Engineer: The target is a PIG-L family deacetylase from Nocardiaceae: MIDLDDEGTPAHLWTAWGAEHRALEIESCQRLVVVAPHPDDEILGAGGLIALARSNDIPVTVVIVTDGEGAYPGSASYTPRALASLRIEESRRAARVVGAQAPTRLGFPDGAVGSREDELTSALRGVLFRETGPDVWCATTWRNDGHPDHEAVGRATAAACTSSGATLLEFPVWMFQWAHPDDSVVPSDRARTLALPAKIVRTKLAAIDEYSSQTIAASTHPADRPILPPHVLERFAGRSETFFV

The starting binder is a nanobody: EVQLVESGGGLVQAGGSLRLFCAASGFTVSHYTMAWLRQAPGKRREWVADIFRLGFTFYADSVKDRFTISRDNAKNTVSLQMNSLKPEDTAIYFCARIYAAVIDFDLDDLDAPDYWGQGTQVTVSS

Predicted starting complex, target first:
């Protein structure tokens, strides 16, 4: 898992990097699908996009691939089943905050999405088949984000978008932790910046607040340290979001 | 019973500073998004600053880098440090609790709070 003691790349470097990119213009989007590996990824990477789409009456479908039940191995406070139930409810509340319908959950095993990637691709083709037409956007985690589930979901979603003709948008999540803006692996030439009005930022931050199991320690036990400590969250609390197109 | 009581307002010259306080009772401030709003004479109420449950802060552009919202969980208070005050900061300042469970995009920020204080007057002379 992610090393919670490693502070990683400071958020202000990514803010400066993001200011250099062409704008992502939402006006051409007629329907948005967001595919998240775990409950919280859809808000961290695309919560502003979702809220902005909904403020413009653009329909949004949120698909969450796993229930996130494996986030706290060895936990003194959570069993995987209890955590799954909690994170499902957190995701429903977060969706309401950003104006989206309750997420569709696919129930793939947390930490092992790659072992069933072909099955996931088929499921996502089915989702996108129901969302076909011009100007469908599909946002998901970046294919090189560094987390195996994020990468598997990114690949499966990319394949499904090729089949349907939907426009693929890839948002980084863990890239901000391990990479630096100058790294050649960071695809800056594909980057677009979505500017978020103040009301949309406030909405996104309120949605992040719903994920208490990911942001607040359940106990003092080391295995209960939150997955999203303040230095990680800071990267998602700004006035923009980044998508690779 | 939920109550929010603001204090610390007053008359100050441009360039000066004030610190506003909001004492909350009937609930725990760290369990909610708390906000400062203000209303100048003859104008609509406007949002000034938020502090979120997780401690994130967010500011209106007109006050960014001059105002600091903070929270004291032990005293169950929220405060607003206002520096480099300008005459256009003259307003009644309200502490508010934000009901974060539902956001209605058709409503302005005046309808987001579920509880408000009575307000405290800040007057900035030129």
């Amino acid at each position: 898992m992610i090393d919670l003691d490693d502070e990683g790349t400071p958020a202000h470097l990514w803010t400066a990097w993001g200011a250099e990119h062409r704008a992502l213009e939402i006006e051409s989007c007629q329907r948005l699908v967001v595919v998240a590996p775990h409950p919280d990824d859809e808000i961290l990477g695309a919560g502003g996009l979702i809220a902005l789409a909904r403020s413009n009456d653009i329909p949004v479908t949120v698909v969450i691939v796993t229930d996130g039940e494996g986030a706290y191995p060895g936990s003194a406070s959570y069993t995987p089943r209890a955590l799954a139930s909690l994170r499902i409810e957190e995701s429903r509340r977060a969706a309401r905050v950003v104006g989206a319908q309750a997420p569709t959950r696919l129930g793939f095993p947390d930490g092992a999405v790659g072992s069933r990637e072909d099955e996931l691709t088929s499921a996502l083709r089915g989702v996108l088949f129901r969302e076909t037409g011009p100007d469908v956007w599909c946002a998901t985690t970046w294919r090189n984000d560094g987390h195996p589930d994020h990468e598997a979901v990114g690949r499966a979603t990319a394949a499904a978008c090729t089949s349907s003709g939907a426009t693929l948008l890839e948002f980084p999540v863990w890239m901000f932790q391990w990479a630096h803006p100058d790294d050649s692996v960071v695809p800056s030439d594909r980057a677009r910046t979505l500017a978020l009005p103040a009301k949309i930022v406030r909405t996104k931050l309120a949605a992040i607040d719903e994920y208490s199991s990911q942001t607040i320690a359940a106990s003092t036990h080391p295995a209960d340290r939150p997955i999203l400590p303040p230095h990680v969250l800071e990267r998602f609390a700004g006035r923009s979001e980044t998508f690779f197109v | 019973e939920v109550q929010l009581v603001e204090s610390g307002g007053g008359l100050v010259q441009a360039g000066g500073s004030l610190r506003l306080f909001c004492a909350a009772s009937g609930f725990t401030v760290s369990h909610y998004t708390m906000a400062w709003l203000r209303q100048a004479p003859g104008k609509r109420r406007e949002w000034v600053a938020d502090i979120f449950r997780l401690g994130f802060t967010f500011y209106a552009d007109s006050v960014k880098d001059r105002f600091t919202i903070s929270r004291d969980n032990a005293k169950n208070t929220v405060s607003l440090q206002m520096n480099s005050l300008k005459p256009e900061d003259t307003a009644i300042y309200f502490c508010a609790r934000i009901y974060a469970a539902v956001i209605d995009f058709d409503l302005d920020d005046l309808d987001a709070p579920d509880y408000w204080g009575q307000g405290t007057q800040v007057t900035v002379s030129s």

How does it sit?

Analyst: Every structure and binding outcome here is computed, and none is measured. Numbering is sequential along each chain, not an antibody scheme. The nanobody's CDR2 loop lies along the target helix carrying Arg202 and Asp209, which form salt bridges with binder Asp50 and Arg53, respectively. In CDR3, Ile103 and Phe105 reach a patch around target Val97 and Val98.

Engineer: Binder Phe52 rests against target Arg202, Leu205, Ala206 and Asp209, and Ile103 against target Val97 and Thr203. Would a variant with phenylalanine 52 to serine and isoleucine 103 to leucine beat the start?

Analyst: Probably not; it is predicted to fall far short. No reliable pose emerges. Serine may leave the ring's space empty, though the replacements aren't separated.

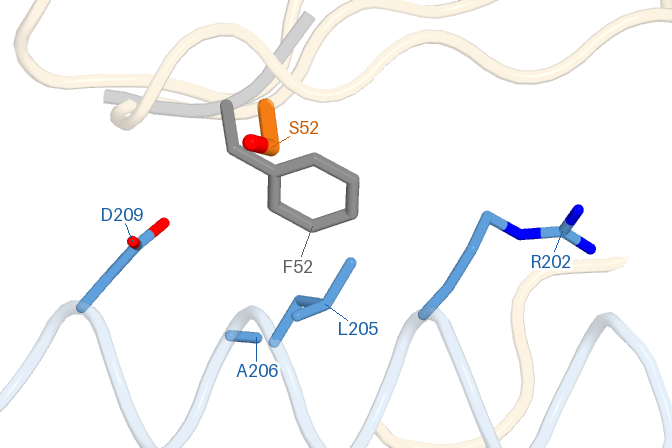
Phenylalanine 52 to serine, with the old side chain gray, the new one orange, and target Arg202, Leu205, Ala206 and Asp209 blue. Dashes in these pictures mark polar contacts in a single prediction; the discussion ignores those that don't recur across predictions.

Engineer: Binder Thr33 grazes target Asp209, and Ala101 grazes target Arg96 and Val97. After threonine 33 to phenylalanine and alanine 101 to valine, does binding go down?

Analyst: Yes, predicted binding drops. The placement is uncertain, so contacts can't show whether either larger side chain is responsible.

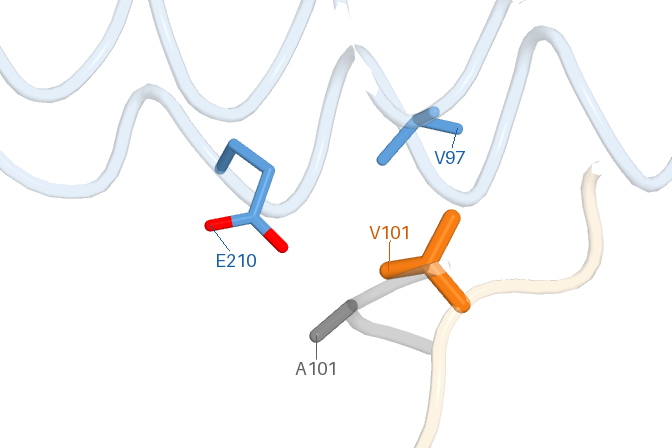
Alanine 101 to valine, near target Val97 and Glu210.

Engineer: Next to binder Phe52, Arg53 forms salt bridges with target Asp209 and Glu210, plus hydrogen bonds to Asp209. What is the expected effect of phenylalanine 52 to threonine with arginine 53 to lysine?

Analyst: Binding is expected to diminish sharply, with no dependable pose. Lysine keeps the charge, but may not reproduce arginine's hydrogen bonding, and threonine offers less packing surface.

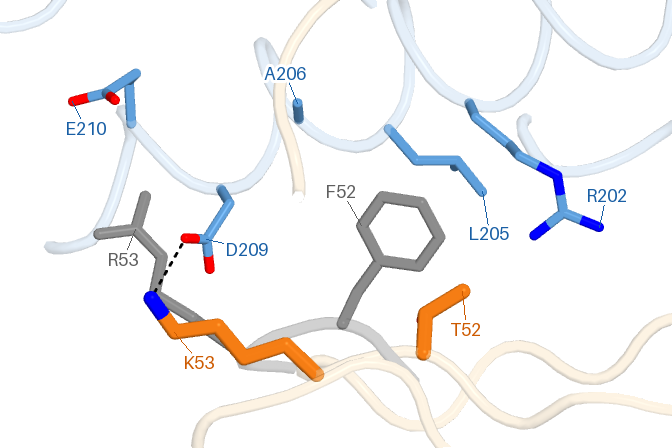
Phenylalanine 52 to threonine and arginine 53 to lysine, near target Arg202, Asp209 and Glu210.

Engineer: Do arginine 53 to asparagine and isoleucine 103 to glutamine undermine what the start does at target Asp209 and Val97?

Analyst: Yes, severely, according to the prediction, which finds no convincing pose. Plausibly, losing a positive charge beside acids, adding polarity beside a valine, or both, is costly.

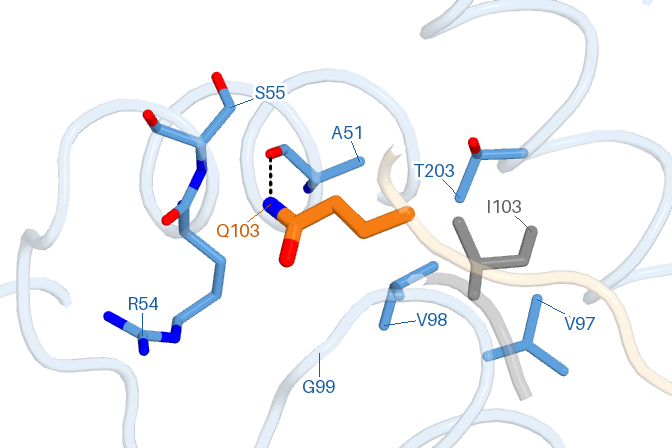
Isoleucine 103 to glutamine, near target Val97, Val98 and Thr203.

Engineer: Binder Val102 has no stable contact, while Ile103 meets target Val97 and Thr203. Would valine 102 to glycine with isoleucine 103 to leucine beat the start?

Analyst: Most likely, yes; predicted binding improves, making this the current lead. Gly102 brushes target Val97 and Thr203. Leu103 nestles against target Ala51, Arg54, Ser55, Val98 and Thr203, with backbone hydrogen bonds to Val97 and Lys199. Glycine's flexibility may let the leucine settle in.

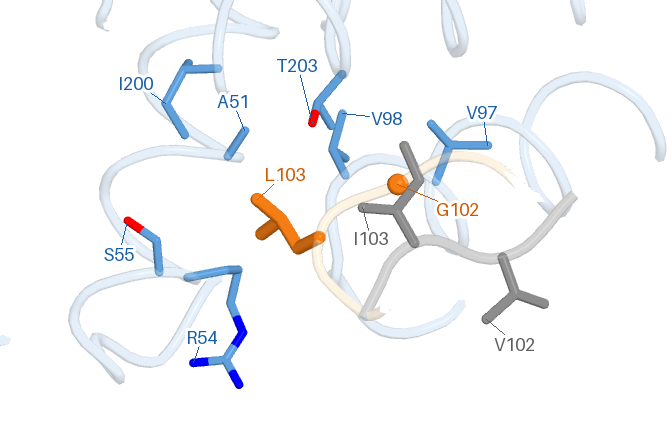
Valine 102 to glycine and isoleucine 103 to leucine, near target Ala51, Val97 and Thr203.

Engineer: After phenylalanine 52 to tryptophan alone, where the ring covers the target helix from Arg202 to Asp209, does binding fall below the current lead's?

Analyst: Yes, far below in the prediction, and the pose is unresolved. Tryptophan is aromatic too, but probably too bulky here.

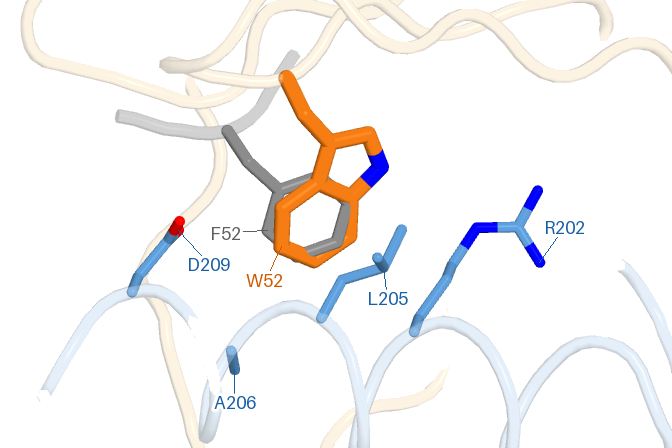
Phenylalanine 52 to tryptophan, near target Leu205 and Ala206.

Engineer: And the expected effect of phenylalanine 52 to isoleucine, against that same stretch?

Analyst: Much weaker binding is expected, without a trustworthy pose. Hydrophobicity alone seems insufficient; a branched side chain may not match a flat ring's fit.

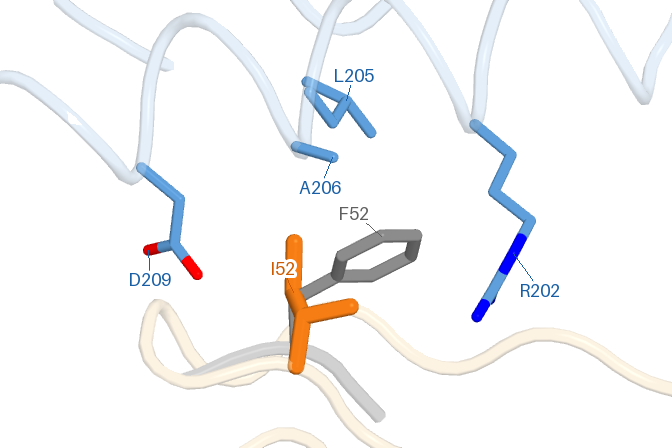
Phenylalanine 52 to isoleucine, near target Leu205 and Ala206.

Engineer: Binder Asp50 pairs with target Arg202, and Phe58 touches target Ala198, Val201, Arg202 and Arg239. Do aspartate 50 to alanine and phenylalanine 58 to aspartate undermine the current lead?

Analyst: Yes, the predicted loss is large, and no clear placement emerges. Removing a salt bridge and putting charge against a partly nonpolar surface could each contribute.

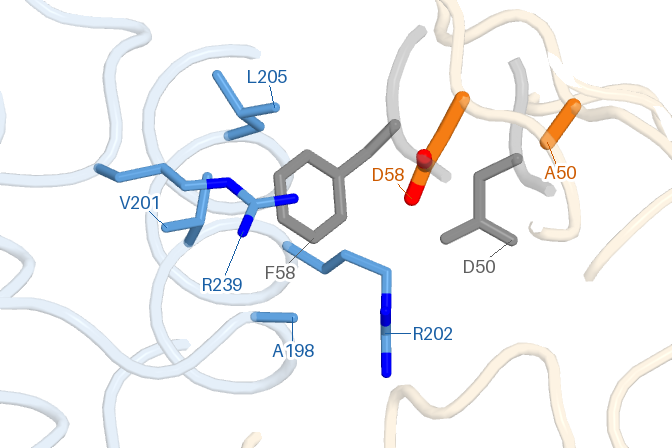
Aspartate 50 to alanine and phenylalanine 58 to aspartate, near target Val201, Arg202 and Arg239.

Engineer: Binder Leu107 leans on target Arg202. If leucine 107 to glutamine were built, would it beat the current lead?

Analyst: Probably not; it is predicted to fall far short. Gln107 holds no lasting contact, and binder Leu103 loses target Ala51, Arg54 and Ser55. The leucine at 107 may help position the whole loop.

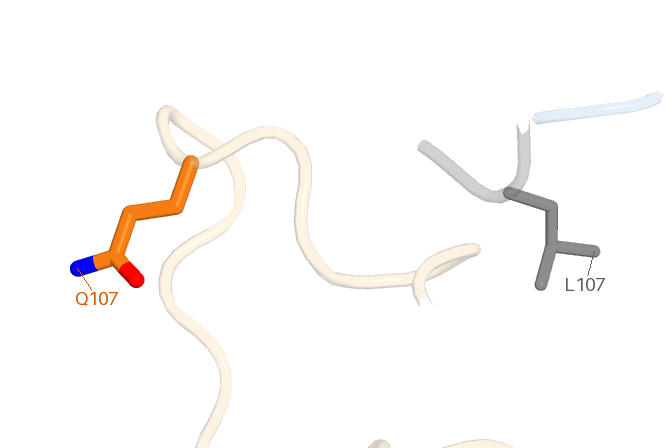
Leucine 107 to glutamine, with the old binder laid onto the new pose.

Engineer: Binder Arg53 grips target Asp209, and Leu54 touches target Ile208, Asp209, Thr215 and Ile216. After arginine 53 to asparagine and leucine 54 to aspartate, does binding go down?

Analyst: Yes, modelled binding drops steeply, with no settled pose. The loop becomes more negative beside target Asp209 and Glu210, so repulsion is plausible.

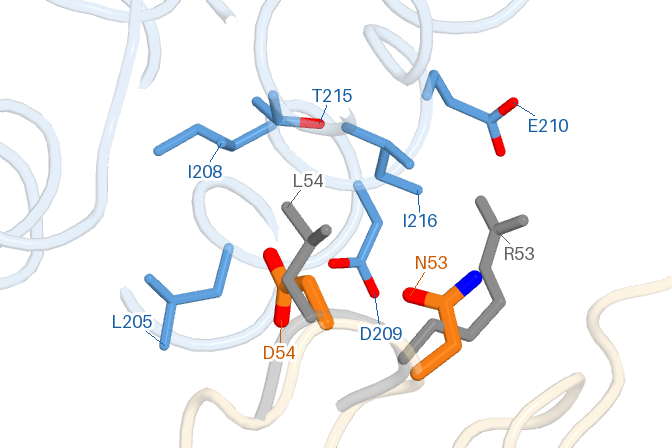
Arginine 53 to asparagine and leucine 54 to aspartate, laid onto the earlier pose near target Asp209, Glu210 and Thr215.

Engineer: What should I expect from leucine 54 to threonine, at that same site, with phenylalanine 58 to isoleucine, where the ring meets target Ala198, Val201, Arg202 and Arg239?

Analyst: They are expected to enhance binding, and both join the current lead. Thr54 keeps the backbone hydrogen bond to target Asp209 and touches Thr215 and Leu233. Ile58 retains target Val201, Arg202 and Arg239. Binder Phe56 gains target Glu234, while Arg53 loses its bridge to target Glu210 and Leu103 loses target Ser55. Smaller, uncharged side chains may seat CDR2 more comfortably.

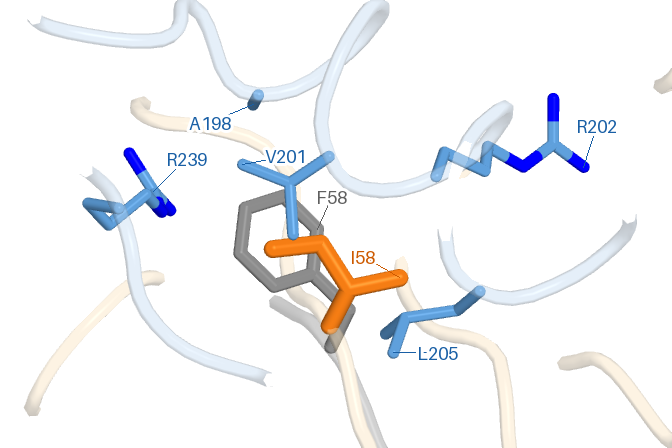
Phenylalanine 58 to isoleucine, near target Val201, Arg202 and Arg239.

Engineer: Binder Thr33 now hydrogen-bonds to target Asp209. Does threonine 33 to phenylalanine alone undermine the current lead?

Analyst: No, it is predicted to build on it, and is kept. Phe33 rests on target Ala206, and binder Ala100 gains target Val97, though binder Ile58 and Tyr59 lose target Arg239. Added nonpolar packing may outweigh the losses. Its earlier setback could reflect the accompanying Val101 or the different background.

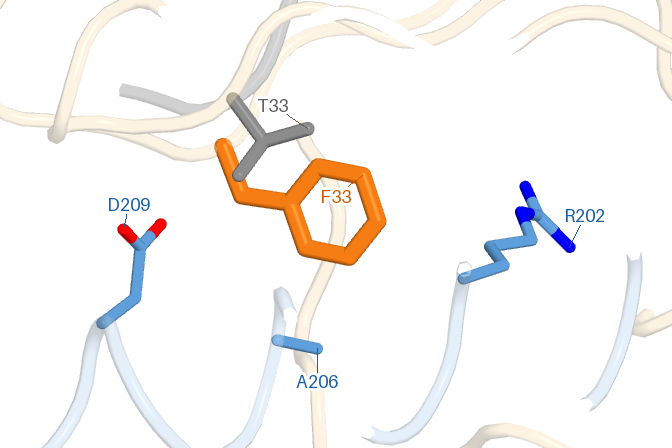
Threonine 33 to phenylalanine, near target Arg202, Ala206 and Asp209.

Engineer: Binder Thr28 and Ala112 make no consistent target contact. Would threonine 28 to serine with alanine 112 to glutamate beat the current lead?

Analyst: Most likely, yes; the prediction improves, and both carry forward. Neither new residue steadily touches the target, so contacts don't explain the gain.

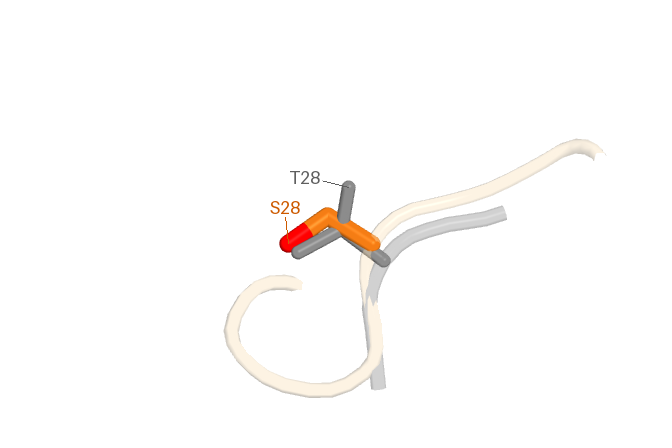
Threonine 28 to serine, with no target residue close enough to draw.

Engineer: Binder Tyr99 skims target Arg93, while Ala101 lies against it and hydrogen-bonds through its backbone to target Arg96. After tyrosine 99 to glutamate and alanine 101 to aspartate, does binding go down?

Analyst: Yes, it is predicted to weaken. Glu99 finds no regular partner. Asp101 still touches target Arg93 and forms a salt bridge with Arg96, and binder Asp61 gains one with target Arg239. However, Asp101 sits near target Glu210, so repulsion and the cost of shedding water may outweigh those bridges.

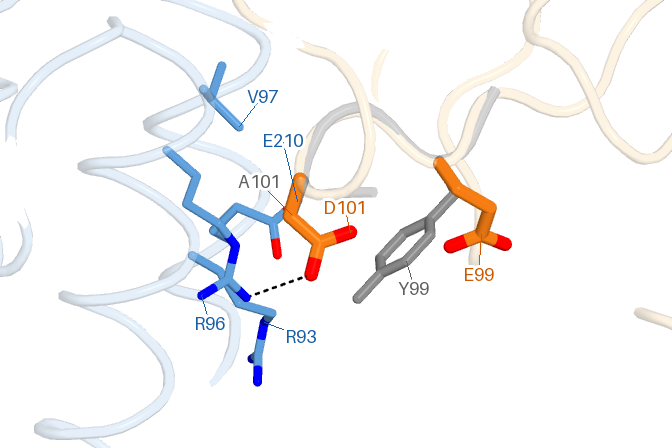
Tyrosine 99 to glutamate and alanine 101 to aspartate, near target Arg93, Arg96 and Glu210.

Engineer: Binder Ala100 touches target Val97, and Leu107 now meets target Ile200 and Thr203. What is the expected effect of alanine 100 to glutamate with leucine 107 to proline?

Analyst: They are expected to diminish binding greatly. Neither keeps a steady contact; binder Ala101 loses target Arg93, and Phe105 loses target Ala51 and Arg54. Binder Tyr99 and Gly102 gain hydrogen bonds to target Glu210, and Asp61 bridges to target Arg239, but these apparently cannot replace CDR3's packing.

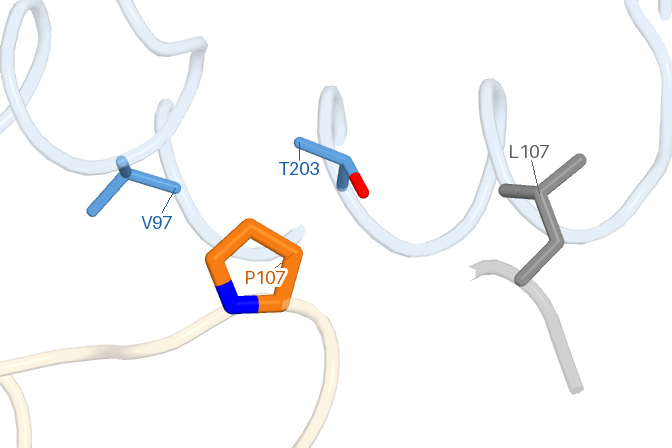
Leucine 107 to proline, with the old binder laid onto the new pose, near target Val97 and Thr203.

Engineer: Binder Phe52 still covers target Arg202, Leu205, Ala206 and Asp209, and Ala101 meets target Arg93 and Arg96. Do phenylalanine 52 to serine and alanine 101 to valine undermine the current lead?

Analyst: Yes, heavily, in the prediction. The pose shifts: Ser52 only grazes target Leu205 and Asp209, and Val101 moves onto target Arg202 and Ala206. Binder Phe33 gains target Arg202 and Leu205, and Thr54 a hydrogen bond to target Asp209, while binder Ala100 and Phe105 lose contacts. Neighbours may be filling the ring's vacancy at CDR3's expense.

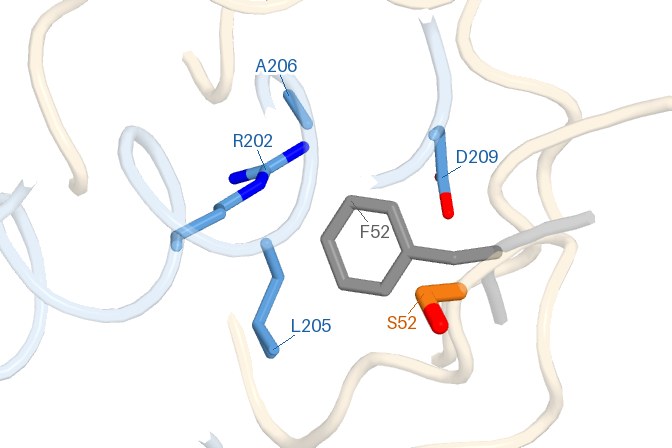
Phenylalanine 52 to serine, near target Arg202, Leu205, Ala206 and Asp209.

Engineer: Which design is best overall?

Analyst: The one carrying Ser28, Phe33, Thr54, Ile58, Gly102, Leu103 and Glu112. It has a confidently modelled interface and is predicted to bind far better than the start: EVQLVESGGGLVQAGGSLRLFCAASGFSVSHYFMAWLRQAPGKRREWVADIFRTGFTIYADSVKDRFTISRDNAKNTVSLQMNSLKPEDTAIYFCARIYAAGLDFDLDDLDEPDYWGQGTQVTVSS

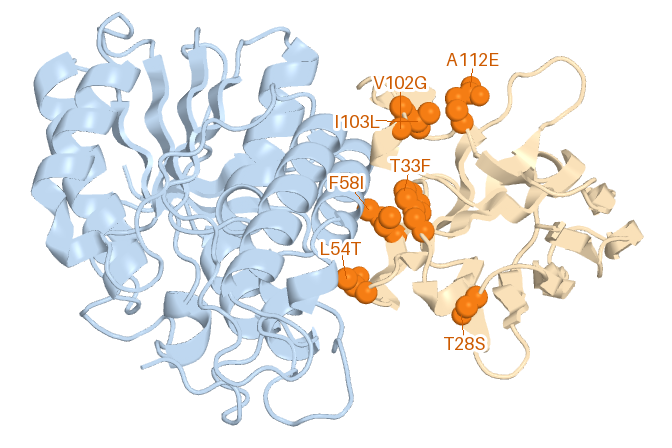
The final complex, with the target pale blue, the binder pale orange, and side chains that differ from the start as orange spheres.

Engineer: What does this target want from a binder?

Analyst: The predictions favor phenylalanine at binder position 52, against the target helix from Arg202 to Asp209, with Phe33 alongside on target Ala206. Complementary charges surround them: binder Asp50 and Asp111 at target Arg202, Asp108 at target Lys199, and Arg53 at target Asp209. Binder positions 54 and 58 suit the smaller, uncharged pair of threonine and isoleucine.

In CDR3, they favor Gly102 together with Leu103, and nonpolar packing from Ala100, Ala101, Phe105 and Leu107. Single replacements argue against tryptophan or isoleucine at 52 and glutamine at 107. Paired ones suggest, less firmly, keeping Arg53 and avoiding acids at 54, 58 and 99 to 101, even where a new salt bridge can form.